The target is a bacterial ArsR family transcriptional regulator.

Target sequence: MPITRRQFELGIDDAMARCMETIHQYLAERRDEAFTADEIFEGLRTELLEAVHSGLQSEFLRLEVPPSLVGHMARGTVNIALEKLCELGAVASRQIGGRKYYAYERELPPLR

Starting nanobody, numbered sequentially along the chain: EVQLVESGGGLVQAGGSLRLSCVASGIPVDEMFLAWYRQPPGNERDWVATIYKDEKVYADSVKGRFTVSRDNAKNTLYLQMNSLEPEDTATYYCWDYYRRIWGQGTLVTVSS

Co-folded model of the target and the binder:
Amino acid sequence: MPITRRQFELGIDDAMARCMETIHQYLAERRDEAFTADEIFEGLRTELLEAVHSGLQSEFLRLEVPPSLVGHMARGTVNIALEKLCELGAVASRQIGGRKYYAYERELPPLR
Amino acid sequence: EVQLVESGGGLVQAGGSLRLSCVASGIPVDEMFLAWYRQPPGNERDWVATIYKDEKVYADSVKGRFTVSRDNAKNTLYLQMNSLEPEDTATYYCWDYYRRIWGQGTLVTVSS
């Protein structure tokens, strides 16, 4: 399946693009607040865990993991997605009280 | 840039042993979600083993014969392969789930 030129330039596959869009929308709906990565994961737990499960069933990967690792996979994906959103300027981050917080910054141009 | 480079493949007699290495650069291996895959000649890639933190999981076909491990000081993932069989003949790849990065592969040929 071809990917978009934008995905190629950013080095992201469809799964990462969808994760980035989901996180960005979550923050866009809550513009008056800022969240840690763990708080974002908890707010999107169902969606993020379903995305990992769906990806694991992919005929391409056929990867077997214990259920205990799925949460780690989802949290790691959130961290990478937030890093990329910050690089694009769509999300801002700041260390406050020894914790890193993320907040909506600007619109995210279409990734797909 | 994050890269994965496999080595240690070669020709070995059935019943023999080999240790494969996957050297990572750009990010610590203990921050990656790493797996070994193999691609037999003319076939699809098959999952072999996964390591994350202290969790190790193996495909049934290699359980008891292969051991995955990691050396954080050398930023290297290992696959110790014992009691090799002709059906273990394949190109072996290491892979990081989070960044969707494959190595170039290392060929293992097991002769009867």
């Amino acid at each position: 399946m071809p990917i978009t030129r934008r995905q190629f330039e950013l080095g992201i596959d469809d799964a990462m693009a969808r994760c980035m869009e989901t996180i960005h929308q979550y923050l866009a709906e809550r513009r008056d607040e800022a969240f840690t990565a763990d708080e974002i994961f908890e707010g999107l737990r169902t969606e993020l865990l379903e995305a990992v499960h769906s990806g694991l069933q992919s005929e391409f990967l056929r990867l077997e993991v214990p259920p205990s690792l799925v949460g780690h996979m989802a949290r790691g994906t959130v961290n990478i997605a937030l890093e990329k959103l910050c690089e694009l300027g769509a999300v801002a981050s700041r260390q406050i009280g020894g914790r890193k917080y993320y907040a909506y910054e600007r619109e995210l141009p279409p990734l797909r | 840039e994050v890269q994965l480079v496999e080595s240690g493949g070669g020709l070995v007699q059935a019943g023999g042993s080999l240790r494969l290495s996957c050297v990572a650069s750009g990010i610590p291996v203990d921050e990656m979600f790493l797996a070994w895959y193999r691609q037999p000649p003319g076939n699809e890639r098959d999952w072999v083993a996964t390591i994350y933190k202290d969790e190790k999981v193996y495909a049934d076909s290699v359980k008891g014969r292969f051991t995955v491990s990691r050396d954080n000081a050398k930023n290297t993932l290992y696959l110790q392969m014992n009691s090799l069989e002709p059906e273990d003949t394949a190109t072996y790849y290491c892979w990081d789930y989070y960044r969707r990065i494959w190595g170039q592969g290392t060929l293992v040929t097991v002769s009867s």

All structures and binding outcomes here were computed, and none was measured in an experiment.

The first design made the mutation Thr50Lys in the binder's CDR2, where threonine only grazed the target's Leu63. Were the binder to take on this lysine, the predicted result would be a loss of binding. The model found no reliable pose, probably because a long, charged side chain is hard to accommodate beside a leucine.

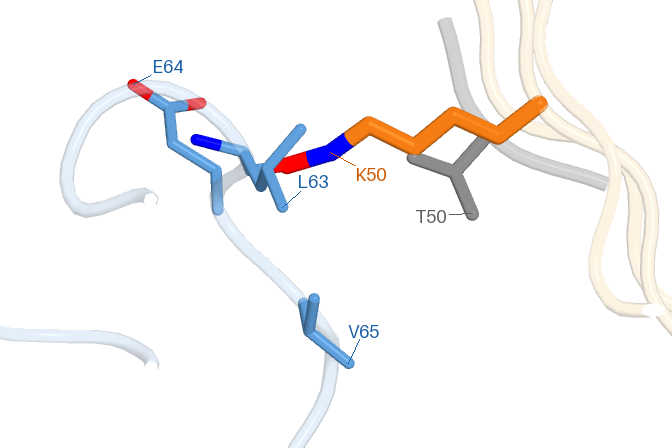
Thr50Lys near the target's Leu63, Glu64 and Val65, with the old side chain in gray, the new one in orange and target residues in blue. Dashes in these pictures mark polar contacts in a single prediction; only those that persist from model to model count as bonds in the text.

Asp54Thr, also in CDR2, replaced an aspartate that had no lasting contact with the target. The model said this left the interface about as strong as before. Threonine made no lasting contact either, which may be why the charge mattered little. The parent sequence stayed as it was.

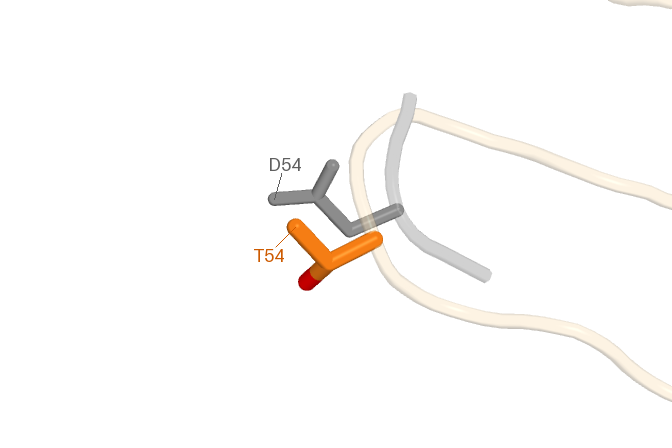
Asp54Thr, with no target residue close enough to be drawn.

In CDR3, Tyr97Asp removed a ring that rested against the target's Met73. The takeaway from the prediction was that binding deteriorated. No convincing complex emerged, and the likely reason is that a short, charged aspartate cannot cover a methionine the way an aromatic ring can.

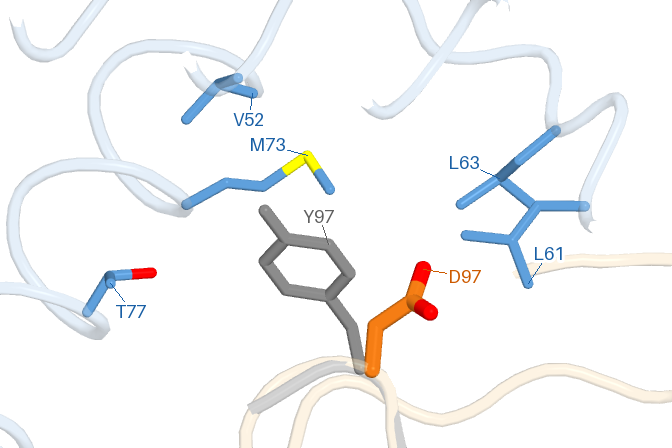
Tyr97Asp laid onto the earlier design's pose, with the target's Val52, Leu61, Leu63, Met73 and Thr77.

Next door, Tyr98Asp changed a tyrosine that hydrogen-bonded to the backbone of the target's His72 and lay against Met73, Gly76 and Ile80. For this mutation, the model expected binding to fall. It could not place the binder with confidence. This face of the target's helix is largely nonpolar, so a carboxylate would presumably give up its surrounding water for little in return.

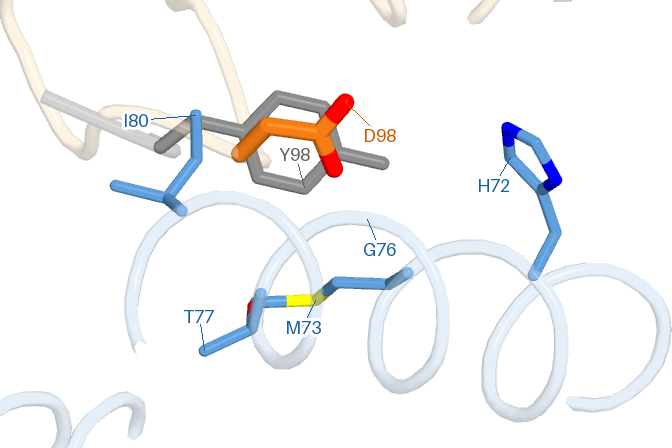
Tyr98Asp beside the target's His72, Met73, Gly76, Thr77 and Ile80.

Thr50Ile returned to the threonine that brushed the target's Leu63. Compared with the parent sequence, this variant was predicted to bind better. Isoleucine packed against Leu63, and the binder's Glu55 gained a hydrogen bond to the target's Ser68. Isoleucine keeps threonine's branched shape but is larger and fully nonpolar, which plausibly suited a leucine neighbor. The mutation was carried forward.

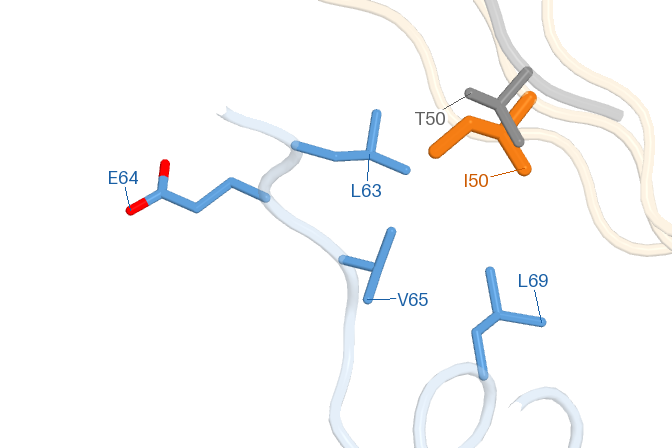
Thr50Ile with the target's Leu63, Glu64, Val65 and Leu69.

Phe33Tyr added a hydroxyl to a CDR1 ring that sat against the target's Met73. In the model, this rendered the binder far less sticky toward the target. No dependable pose remained to inspect, but the site may have had neither room nor a partner for a polar tip.

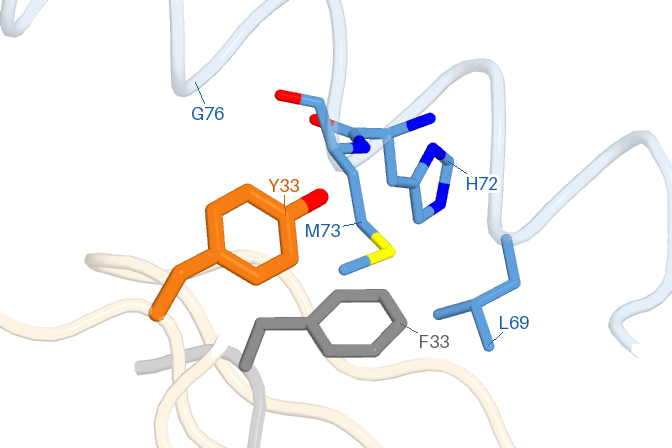
Phe33Tyr near the target's Leu69, His72, Met73 and Gly76.

Tyr97Phe made the opposite exchange, taking the hydroxyl off the CDR3 ring that touched the target's Met73. With this change, the predicted result was weaker binding. Phenylalanine still lay against Met73, so the contacts did not explain the loss. The hydroxyl seemed to contribute something that the ring alone could not.

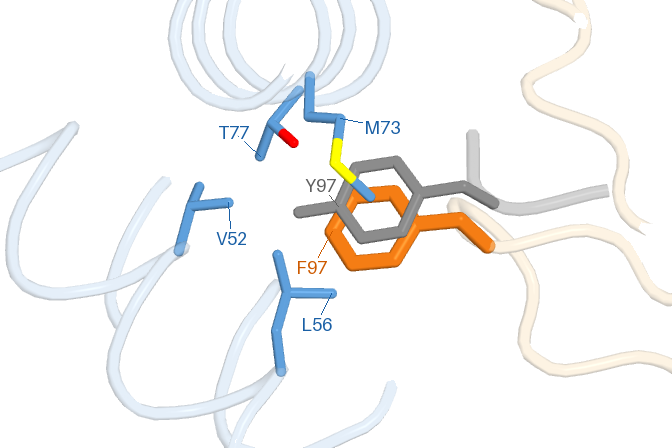
Tyr97Phe with the target's Val52, Leu56, Met73 and Thr77.

Arg100Asn, further along CDR3, replaced an arginine that formed a salt bridge with the target's Asp13. The model said this strengthened the interface. Asparagine hydrogen-bonded to Asp13 instead, while the binder's Tyr37 picked up the target's Leu63 and its Trp47 picked up Glu64. Less favorably, the binder's Glu55 lost its bond to Ser68, and its Glu44 came near the target's similarly charged Glu59. A shorter partner for Asp13 may have let the binder settle more closely elsewhere. This design became the parent sequence.

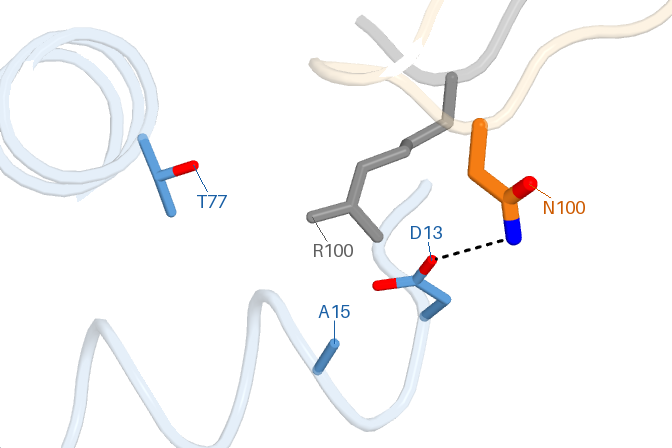
Arg100Asn with the target's Asp13, Ala15 and Thr77.

Phe33Trp enlarged the CDR1 ring, which now touched the target's Leu69 as well as Met73. Here the takeaway was a steep drop in predicted binding. Tryptophan kept Met73 but traded Leu69 for Leu63 and Val65, and the binder's Tyr37 and Trp95 both lost their hold on Leu63. The bulkier ring appeared to crowd out packing that was already in place.

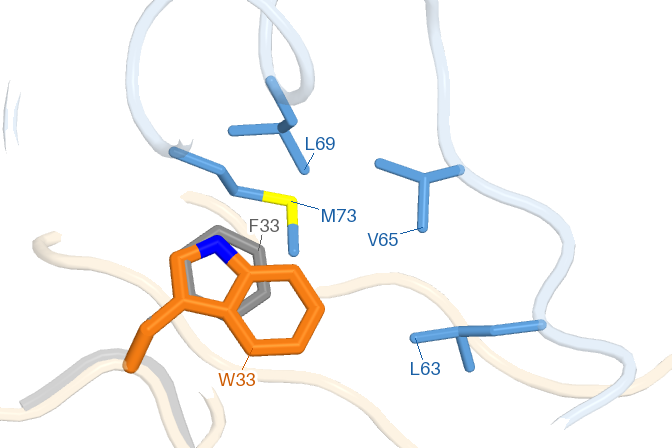
Phe33Trp among the target's Leu63, Val65, Leu69 and Met73.

Tyr98Met put a flexible, nonpolar chain in place of the tyrosine that bonded to the target's His72 backbone and covered Met73, Gly76 and Ile80. The model expected binding to decline. Methionine kept the packing without the hydrogen bond, and the binder's Tyr37 and Trp95 came away from the target's Leu63. That loosening elsewhere may have mattered more than anything lost at the position itself.

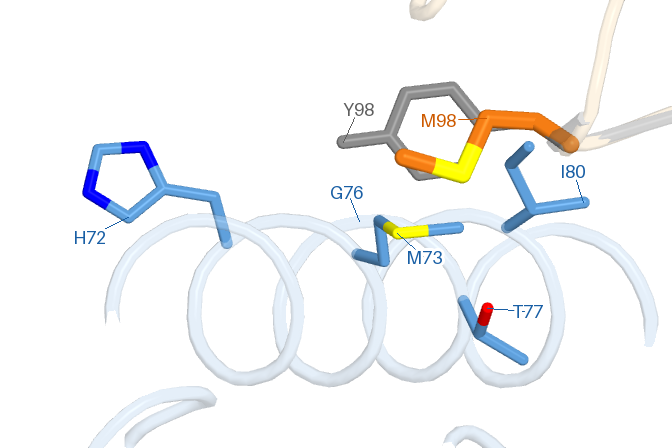
Tyr98Met beside the target's His72, Met73, Gly76, Thr77 and Ile80.

Tyr98Leu tried a branched, nonpolar side chain at the same spot on the target's helix, between His72 and Ile80. Set against the parent sequence, its predicted binding was judged better. Leucine touched only Gly76 and Ile80, so tyrosine's hydrogen bond was evidently dispensable. The binder's Phe33 reached the target's His72, Ile50 moved from Leu63 to Leu69, and Glu55 regained Ser68. The binder's Tyr37 let go of Leu63, but its Glu44 also drew away from the target's Glu59. A compact leucine perhaps allowed CDR1 and CDR2 to sit better against the helix. It joined Ile50 and Asn100 in the parent sequence.

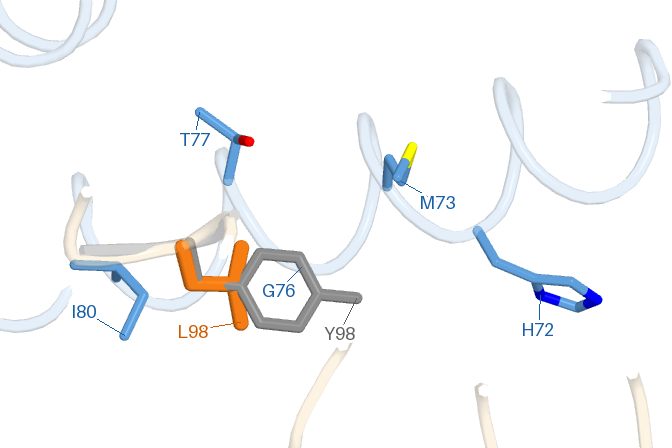
Tyr98Leu beside the target's His72, Met73, Gly76, Thr77 and Ile80.

Val57Ile added one carbon to a CDR2 residue that leaned on the target's Pro66. This was predicted to leave the binder less sticky. Isoleucine kept Pro66 and reached Leu69, and the binder's Ile50 regained the target's Leu63, though its Trp47 lost Glu64. These contacts offered no clear explanation, a reminder that touching more of the target need not mean fitting it better.

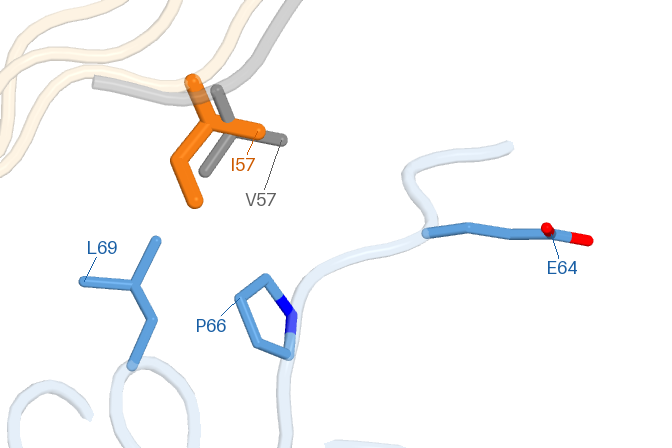
Val57Ile with the target's Glu64, Pro66 and Leu69.

Lys53Gln took the charge off a CDR2 residue that had no persistent contact with the target. Were the binder to adopt it, the modelled result would be a large loss of binding. Glutamine packed against the target's His72, and the pose shifted. The binder's Ala35 met the target's Phe60, its Tyr37 abandoned Leu61 for hydrogen bonds to Glu59, and its Glu44 lost a salt bridge to Arg62. Lysine may have supported the original arrangement indirectly, through its charge or the shape of the loop.

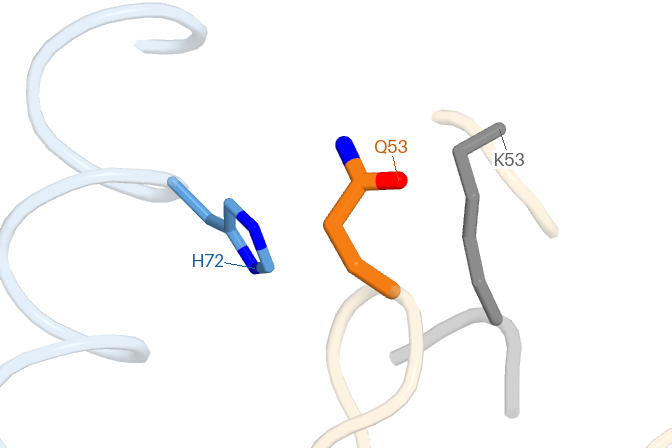
Lys53Gln near the target's His72.

Glu55Phe swapped in an aromatic ring for the CDR2 glutamate that hydrogen-bonded to the target's Ser68 and lay against Leu69. The model said this greatly weakened the interface. It offered no trustworthy pose. Phenylalanine might suit a leucine neighbor, but it has no polar group for the serine, which may have been part of the trouble.

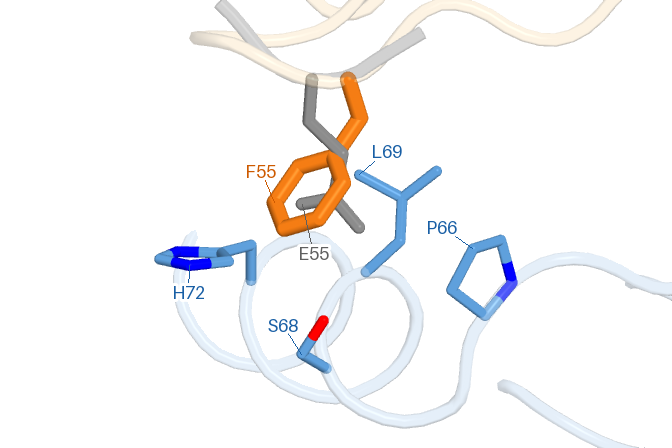
Glu55Phe with the target's Pro66, Ser68, Leu69 and His72.

Glu55Leu gave the same position, beside the target's Ser68 and Leu69, a smaller nonpolar side chain. The takeaway was that predicted binding deteriorated sharply, again without a settled pose. Ring bulk alone therefore seemed an unlikely cause, and the loss of polarity or charge a likelier one. The Ser68 bond was probably not the whole story, since Arg100Asn had improved the prediction while losing it.

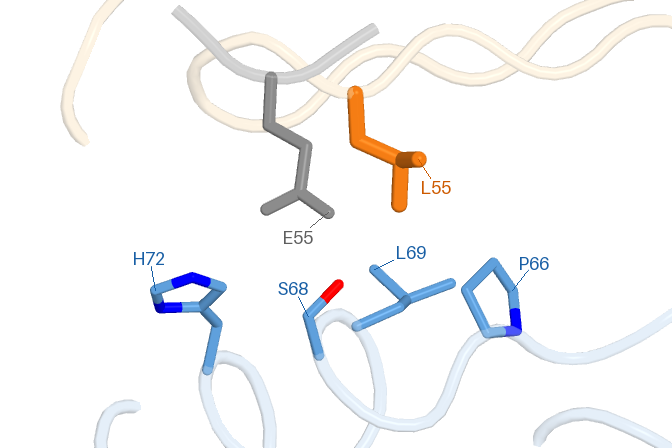
Glu55Leu with the target's Pro66, Ser68, Leu69 and His72.

Leu98Pro changed the CDR3 leucine that covered the target's Gly76 and Ile80. For this mutation, the model expected binding to fall a long way. Proline kept Ile80 but exchanged Gly76 for Met16 and Thr77. The binder's Ile50 and Trp95 picked up the target's Leu63, while Phe33 lost His72, Trp47 lost Glu64 and Ile50 lost Leu69. Proline restricts the backbone, and it may have bent CDR3 enough to undo the fit that leucine had allowed.

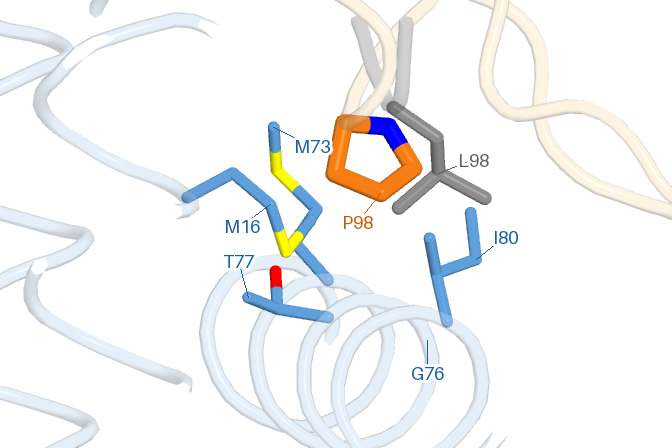
Leu98Pro with the target's Met16, Met73, Gly76, Thr77 and Ile80.

Phe33Ser removed the CDR1 ring, which by then touched the target's Leu69, His72 and Met73. Against the parent sequence, its predicted binding was judged far worse. The model could not settle on a complex, probably because a small, polar serine left this patch uncovered. Taken with the tyrosine and tryptophan results, this suggested a site closely matched to phenylalanine.

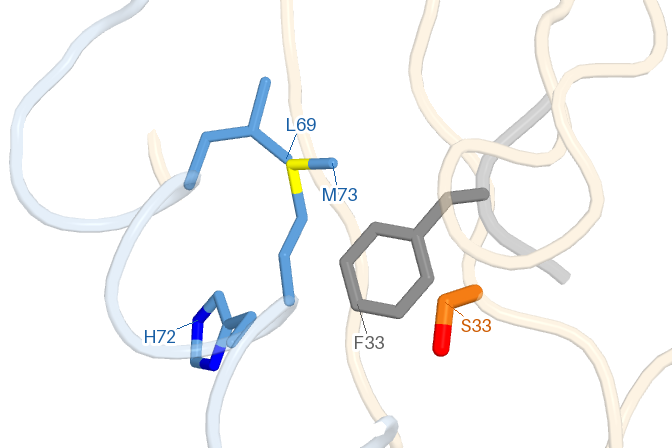
Phe33Ser near the target's Leu69, His72 and Met73.

The best design overall was Thr50Ile/Tyr98Leu/Arg100Asn. It was predicted to bind far better than the starting nanobody, and its interface was modelled with confidence.

Final sequence: EVQLVESGGGLVQAGGSLRLSCVASGIPVDEMFLAWYRQPPGNERDWVAIIYKDEKVYADSVKGRFTVSRDNAKNTLYLQMNSLEPEDTATYYCWDYLRNIWGQGTLVTVSS

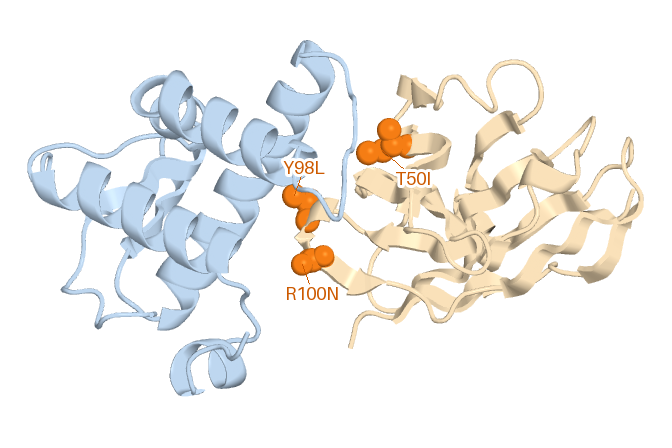
The whole final complex, with the target in pale blue, the binder in pale orange and the side chains that differ from the start as orange spheres.

The predictions favored well-fitted, mostly nonpolar side chains along the target's helix from Leu69 to Ile80. On the binder, that meant phenylalanine at 33 against Leu69, His72 and Met73, isoleucine at 50 against Leu69, and leucine at 98 over Gly76 and Ile80. Valine at 57 was preferred beside the target's Pro66. Polar groups were favored where they had partners: the binder's Glu55 with the target's Ser68, and Asn100 with Asp13. Tyr97 did both jobs, packing against the target's Leu56 and Met73 and bonding to Thr77 in the final model, which may explain the value of its hydroxyl.

The rest of the modelled interface went unmutated, so its preferences remained untested. The binder's Tyr52 lay on the target's Leu69 and His72. Its Tyr37, Arg45, Trp47, Trp95 and Trp102 held the target's loop from Phe60 to Glu64, while its Glu44 and Asp46 formed salt bridges with Arg62.

The predictions argued against lysine at binder position 50, aspartate at 97 or 98, and methionine or proline at 98. They also disfavored making Phe33 larger, smaller or more polar, and putting a hydrophobic residue at 55. Even a residue with no steady contact called for care, since Asp54 could become threonine with little predicted effect, while Lys53Gln shifted the pose and greatly weakened predicted binding.